The target was a putative restriction endonuclease domain-containing protein from Pseudomonadota.

Target sequence: MRWAELCNDPLLRDLPGKVELNAYGVIEMSPASNRHGINQMAIGRALAEQLPDGTAMVECSIATSEGVRVPDVAWASADFMACHGDVTPYPAAPEICVEVRSPSNTDAEMVFKTRLFLEAGAVEVWIVSEAGVWHVFDHGGPRPNTRYGVRLPMSIPG

Starting minibinder: NKSEELTELLRRGFFPAMKAKSPEVKALLDAYLEVRMQSDDGWNSPEAKARRTAIFEKLAEVNPKHAAEYREVIEALKQ

Predicted starting complex, target first:
């Protein structure tokens, strides 16, 4: 199945929760807790307030080598938005892609999405757990902190 | 600055490996990222350094185009 077909299908477009397509065009669904939504909004607000020269967004769709993937939160530069703004799915990842990790997510799931977003062009990928663990990755692998100068209300592991 | 030098070494080796089509190389990259997620109290603990070293040793073997970069990272981890 292609992303455009999913978005326009009367039976599928209203599926509950976050929807993705894998490399085989198979639908993957990730229903979220209310804690997840609170954390997602808090991160989006921090990005919008602290990086005002770009665009913070939630649940944008990104074409990757392993299907269409959807980060929980993203931030895109003005240049990115000028090139891609209203395109669905984006042909490249925004500069910052954020996954809010729930207790049910495995390390393997988080690492897989991290690699895909970096491969798709993200400058940084953040994995932020509900317990306040914040991991930052870039094209050199793990970093101790973000280069964007953003502060989150959560703890950052050292 | 040793931290910046190590980061730059990693970028030269890590990023090209990320684009590899080999399942084995991809698994090693994923294992490397998992070390960060599983390393309580320190990315630079002796245990974490040993796991990172083992991964880069395997990367040098299975992705020899970038073996020189991987071996420099291994040497930096001994410091």
């Amino acid at each position: 199945m292609r992303w455009a077909e999913l978005c326009n299908d009367p039976l599928l477009r209203d599926l509950p929760g976050k929807v993705e397509l894998n490399a085989y065009g198979v639908i993957e669904m990730s229903p979220a807790s209310n804690r997840h939504g609170i954390n997602q909004m808090a991160i989006g607000r921090a990005l919008a307030e602290q990086l005002p020269d770009g665009t913070a967004m939630v649940e944008c769709s990104i074409a990757t080598s392993e299907g269409v993937r959807v980060p929980d939160v993203a931030w895109a530069s003005a240049d990115f938005m000028a090139c891609h703004g209203d395109v669905t799915p984006y042909p490249a990842a925004p500069e910052i892609c954020v996954e809010v990790r729930s207790p049910s997510n495995t390390d393997a799931e988080m690492v897989f999405k991290t690699r895909l977003f970096l491969e798709a062009g993200a400058v940084e990928v953040w994995i932020v757990s509900e317990a306040g663990v914040w991991h930052v990755f870039d094209h050199g692998g793990p970093r101790p902190n973000t280069r964007y100068g953003v502060r989150l209300p959560m703890s950052i592991p050292g | 600055n040793k931290s910046e030098e190590l980061t730059e070494l990693l970028r030269r080796g890590f990023f090209p490996a990320m684009k590899a089509k080999s399942p084995e190389v991809k698994a090693l990259l994923d294992a490397y990222l998992e070390v960060r997620m599983q390393s309580d109290d320190g990315w630079n603990s002796p245990e974490a350094k040993a796991r990172r070293t083992a991964i880069f040793e395997k990367l040098a073997e299975v992705n020899p185009k970038h073996a020189a970069e991987y071996r420099e990272v291994i040497e930096a981890l001994k410091q």

All structures and effects described here came from computational prediction, not measurement.

The first design changed the binder's R to F at position 11, L to M at 33 and R to L at 36. R11 had formed a salt bridge with target D138, L33 had rested on target V111, T114 and F137, and R36 on target H135, F137 and P142. Binding-wise, the variant was predicted to be severely impaired. It had no reliable pose, and no single mutation could be blamed.

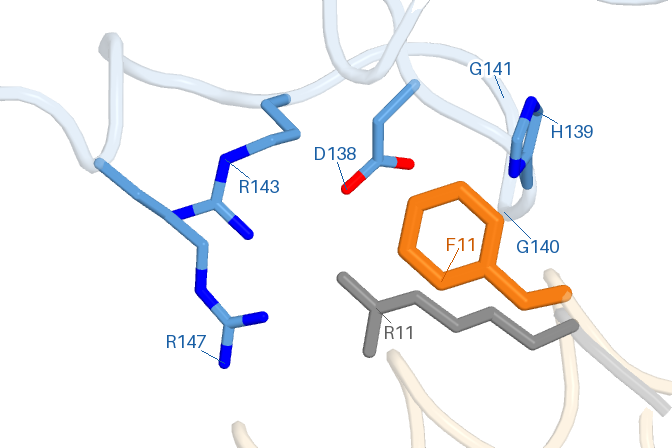
R to F at position 11, overlaid on the earlier pose near D138 and R143, with the old side chain gray, the new orange and target residues blue. Dashes in these pictures mark polar contacts in a single prediction; a bond that most other predictions lack is treated as absent in the text.

Next came F to Q at position 14 and W to R at 43. F14 had covered target H139, G140 and G141, and W43 had touched target P142. With these in place, predicted binding was far weaker than for the current lead, still the starting design. No dependable pose emerged, perhaps because flexible polar side chains cover this loop less well than flat rings.

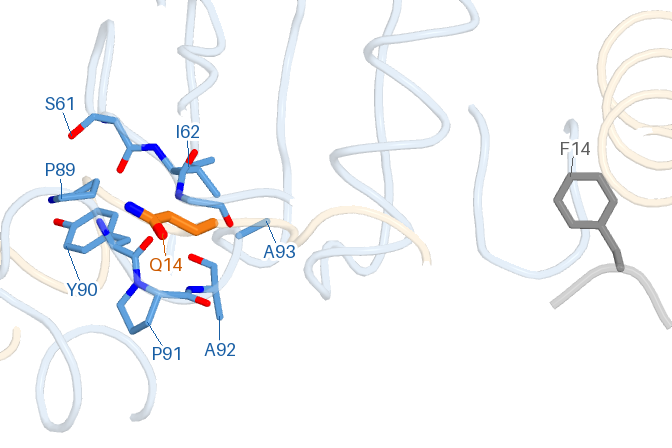
F to Q at position 14, overlaid on the earlier pose, with target S61 to A63 and P89 to A93.

Another design combined L to V at position 10, R to Y at 11 and D to N at 30. L10 and R11 had touched target G140, while R11 and D30 had paired with target D138 and R115, respectively. The result was a much looser predicted binder, with no settled pose. Both charge pairs had been removed together, leaving their roles unresolved.

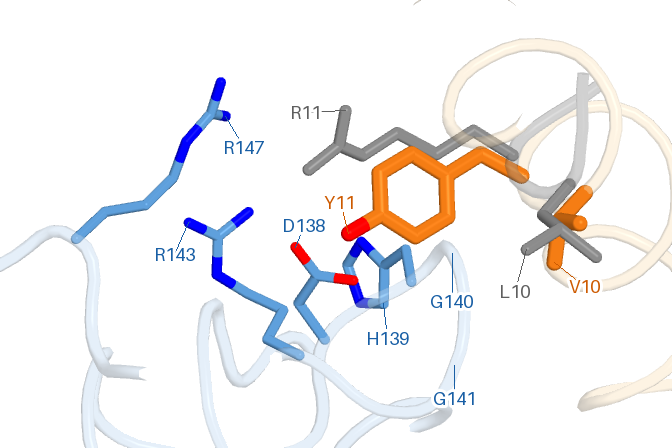
R to Y at position 11 and L to V at 10, overlaid on the earlier pose near target D138 and G140.

R to Y at position 11 was then tried alone, replacing the partner of target D138. Predicted binding was badly impaired, again without a reliable pose. This mutation could therefore account for the previous result by itself. Tyrosine presumably could not replace arginine's charge and flexible reach.

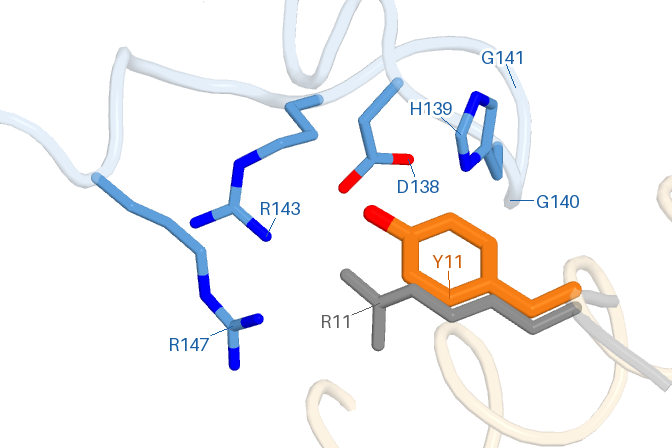
R to Y at position 11, overlaid on the earlier pose near target D138 and R143.

D to I at position 30 was paired with R to L at 36. D30 had contacted target V111 and R115, and R36 the patch around target F137. With both in place, modelled binding was far weaker than the current lead's. No convincing pose remained; a lost salt bridge or leucine's shorter reach might have contributed.

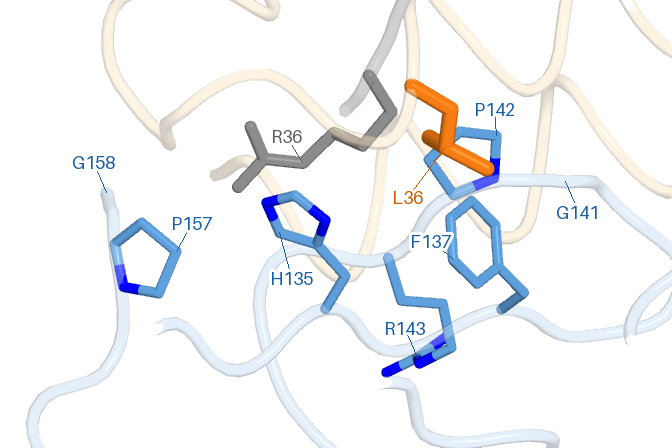
R to L at position 36, overlaid on the earlier pose near target H135, F137 and P142.

The next design carried R to Q at position 11, M to Q at 37 and W to Y at 43. R11 had paired with target D138, W43 had touched P142, and M37 had nestled among target residues including M110, I127 and F137. The variant was predicted to bind about as tightly as the current lead, which was retained. Its pose differed, however: Q11 hydrogen-bonded to target T114, Q37 touched P144 and Y43 touched G140. The tie thus said little about these mutations in the original arrangement.

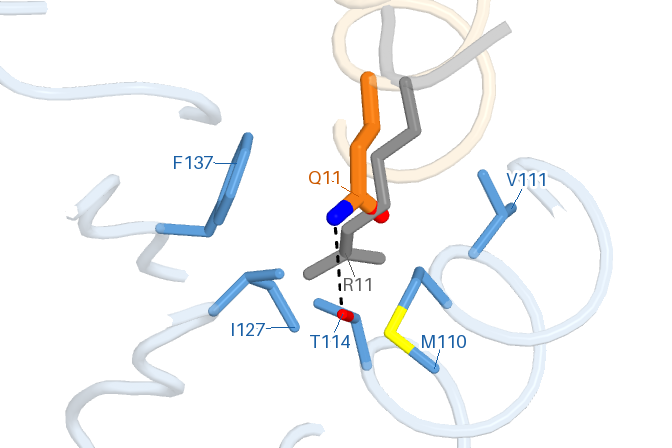
R to Q at position 11, with the old binder overlaid on the new pose near target V111, T114 and F137.

F to A at position 15 came with R to Y at 36. F15 had leaned on target H139, and R36 on H135, F137 and P142. Predicted binding was greatly improved, and this became the current lead. A15 only grazed H139, while Y36 kept arginine's partners and hydrogen-bonded to the backbone of target R143. Binder K26 also gained a salt bridge with target E119. A ring plausibly suited the aromatic and proline patch, though neither mutation was tested alone.

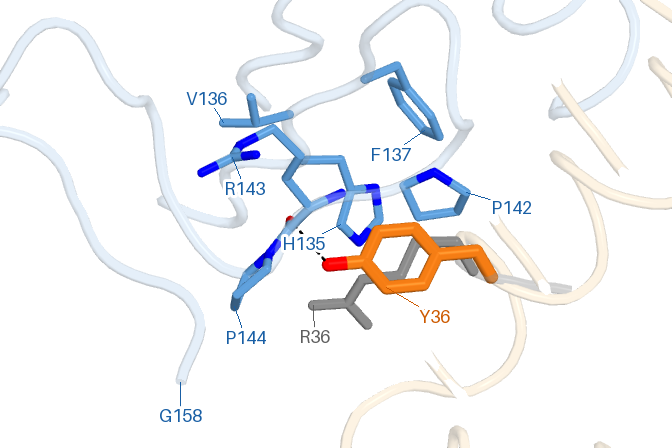
R to Y at position 36 beside target H135, F137, P142 and R143.

On this background came R to Y at position 11, D to F at 30 and E to L at 34. The old residues had contacted target D138, R115, and D107 with V111, respectively. With these mutations, computed binding fell far below the current lead's, and no pose was trustworthy. Y11, already damaging alone, was the likeliest suspect.

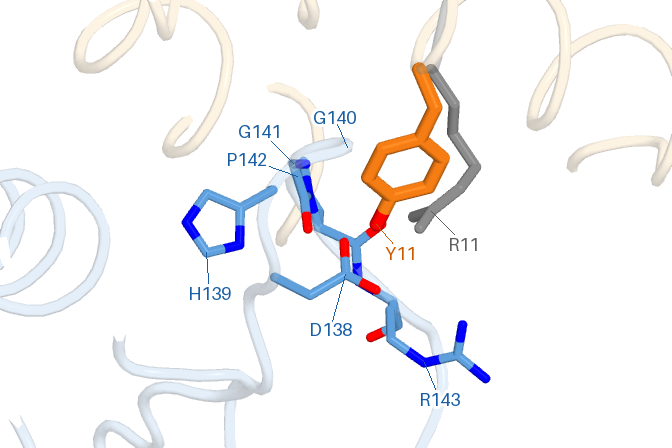
R to Y at position 11, overlaid on the earlier pose near target D138 and P142.

A to S at position 15 was combined with M to K at 18. A15 had brushed target H139, and M18 had lain against target L118. The result was a far looser predicted binder with no reliable pose. Lysine may have put an unwelcome charge near L118 and R115, but serine's part could not be separated.

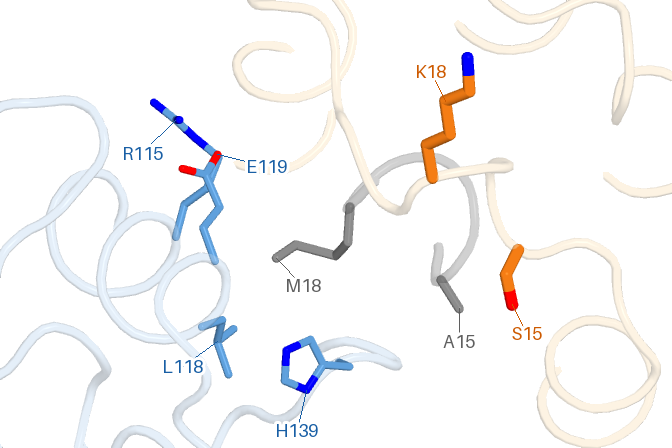
M to K at position 18 and A to S at 15, overlaid on the earlier pose near target R115, L118 and H139.

The following design made L to A at position 10, E to L at 34 and A to E at 54. Only E34 had steadily touched the target, at D107 and V111. Predicted binding improved, and all three mutations were carried forward. L34 rested on D107, while A10 and E54 made no steady contact. Removing a negative charge beside D107 may have helped, although that effect was not isolated.

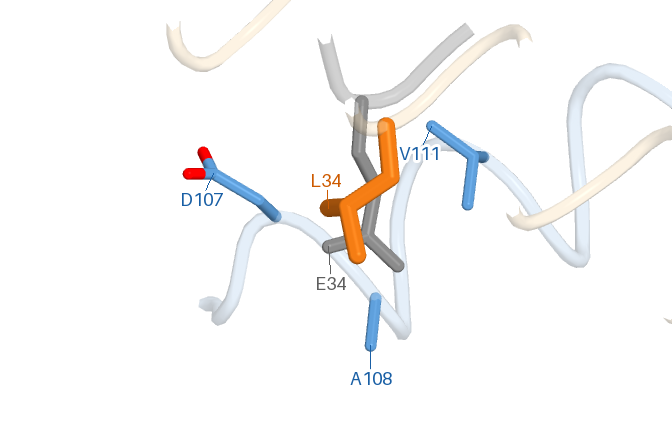
E to L at position 34 beside target D107, A108 and V111.

P to L at position 16 altered a first-helix residue with no steady target contact. With leucine in place, predicted binding was stronger, making this the current lead. L16 also stayed clear of the target, and small contact shifts elsewhere offered no clear explanation. Proline lacks a backbone NH for helical hydrogen bonding, so replacing it may have steadied the helix.

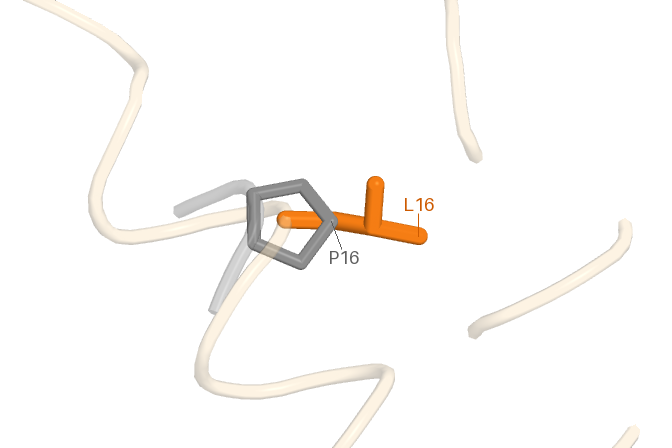
P to L at position 16, with no target residue near enough to draw.

L to N at position 34 replaced the side chain resting on target D107. The variant was predicted to bind as tightly as the current lead and was not adopted. N34 only skimmed target D107, A108 and V111, suggesting that hydrophobic packing mattered little here.

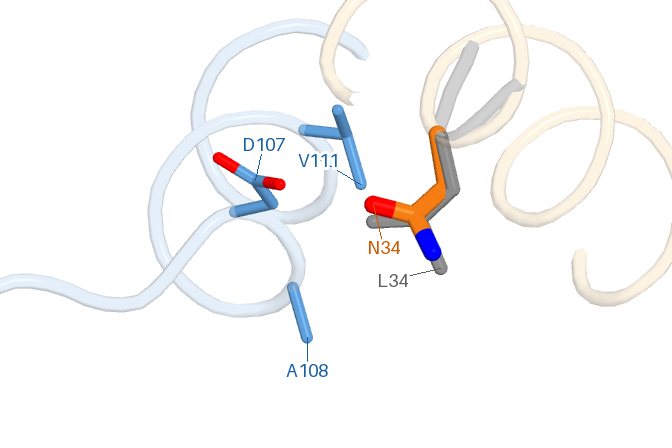
L to N at position 34 beside target D107, A108 and V111.

W to F at position 43 changed the loop residue lying on target P142. Predicted binding was essentially unchanged, so W43 stayed. F43 still met P142, and the smaller ring apparently sufficed.

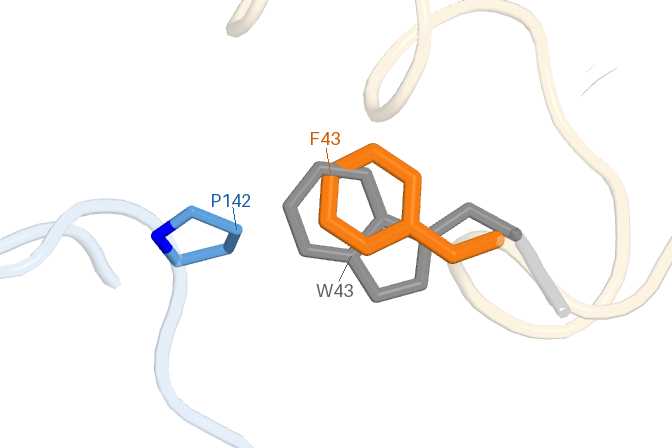
W to F at position 43 beside target P142.

M to W at position 18 enlarged a residue touching target L118 and E119. With tryptophan, modelled binding roughly matched the current lead's, and M18 was kept. W18 also reached target R115 and hydrogen-bonded to the H139 backbone. Binder L33 lost target P142 and binder M37 lost I127, possibly offsetting those gains.

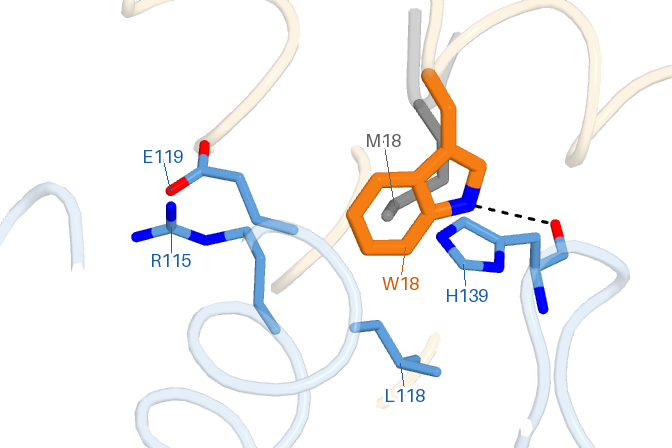
M to W at position 18 beside target R115, L118, E119 and H139.

A further design introduced A to Y at position 15, D to F at 30 and L to F at 34. A15 had grazed target H139 and G140, D30 had paired with R115, and L34 had touched D107. It was a much looser predicted binder, lacking a dependable pose. The added rings may have crowded the interface, but the cause was unresolved.

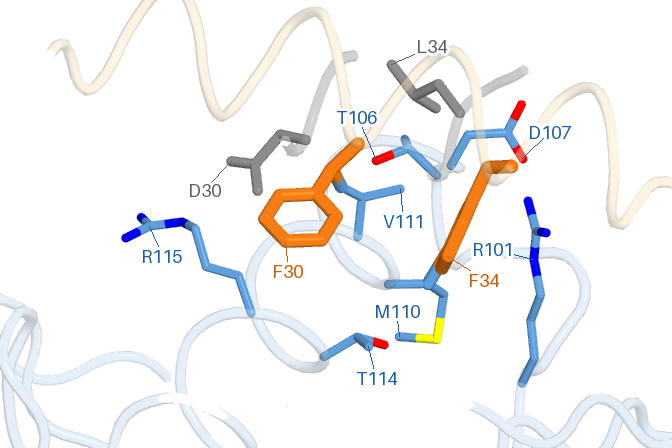
L to F at position 34 and D to F at 30, overlaid on the earlier pose near target D107, V111 and R115.

Y to F at position 36 removed the hydroxyl from a ring contacting target H135, F137 and P142. Predicted binding was about unchanged, and Y36 stayed. Of those partners, F36 kept only P142, while binder M37 gained target M110. The hydroxyl appeared dispensable.

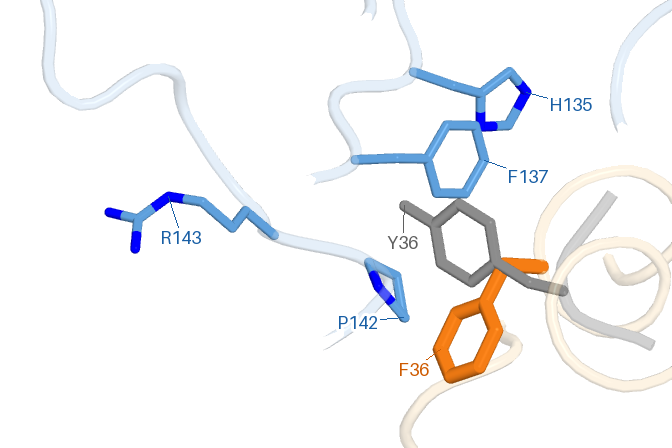
Y to F at position 36 beside target H135, F137 and P142.

D to N at position 30 neutralized the partner of target R115. With asparagine, predicted binding stayed level with the current lead's, so D30 remained. N30 hydrogen-bonded to R115, suggesting that a neutral polar contact could stand in for the salt bridge.

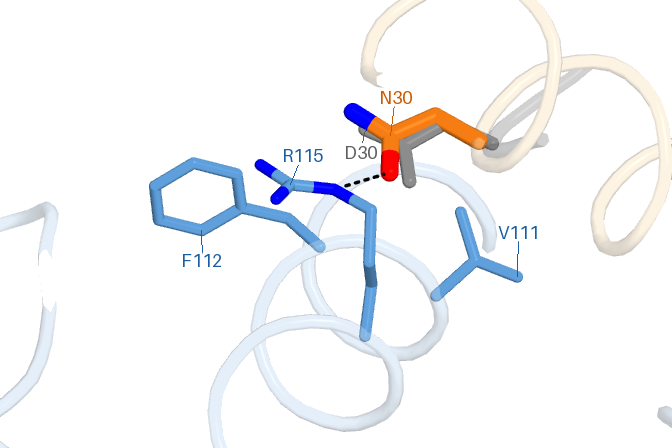
D to N at position 30 beside target V111 and R115.

The best design overall carried A10, A15, L16, L34, Y36 and E54. It had a confidently modelled interface and was predicted to bind far better than the start.

Final sequence: NKSEELTELARRGFALAMKAKSPEVKALLDAYLLVYMQSDDGWNSPEAKARRTEIFEKLAEVNPKHAAEYREVIEALKQ

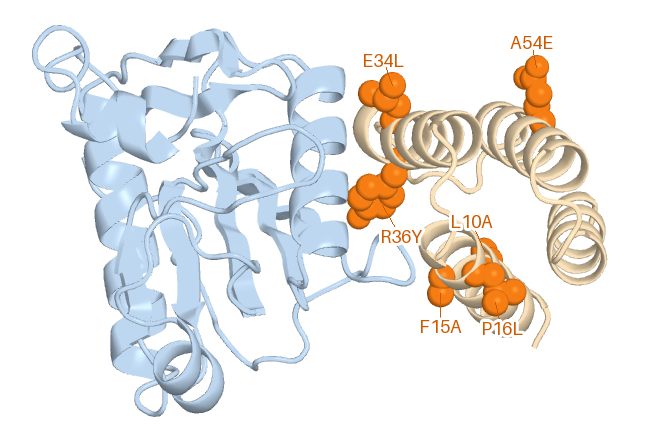
The final complex, with the target pale blue, the binder pale orange and mutated side chains as orange spheres.

For this target, the predictions favored arginine at binder position 11, facing target D138, and small polar D or N at 30, facing R115. They favored hydrophobic cover of the surface around target F137 and P142, supplied by binder L33, M37 and aromatic rings at 36 and 43. Binder F14 covered target H139 to G141, and K26 paired with E119, though neither was tested alone. Position 18 accepted M or W against target L118, uncharged L or N suited 34, alanine sufficed at 15, and leucine outperformed proline at 16.

The clearest thing to avoid was tyrosine at 11. Bulky hydrophobic residues at 30, leucine at 36, lysine at 18 and polar replacements of F14 and W43 together were also suspect, but appeared only in combinations.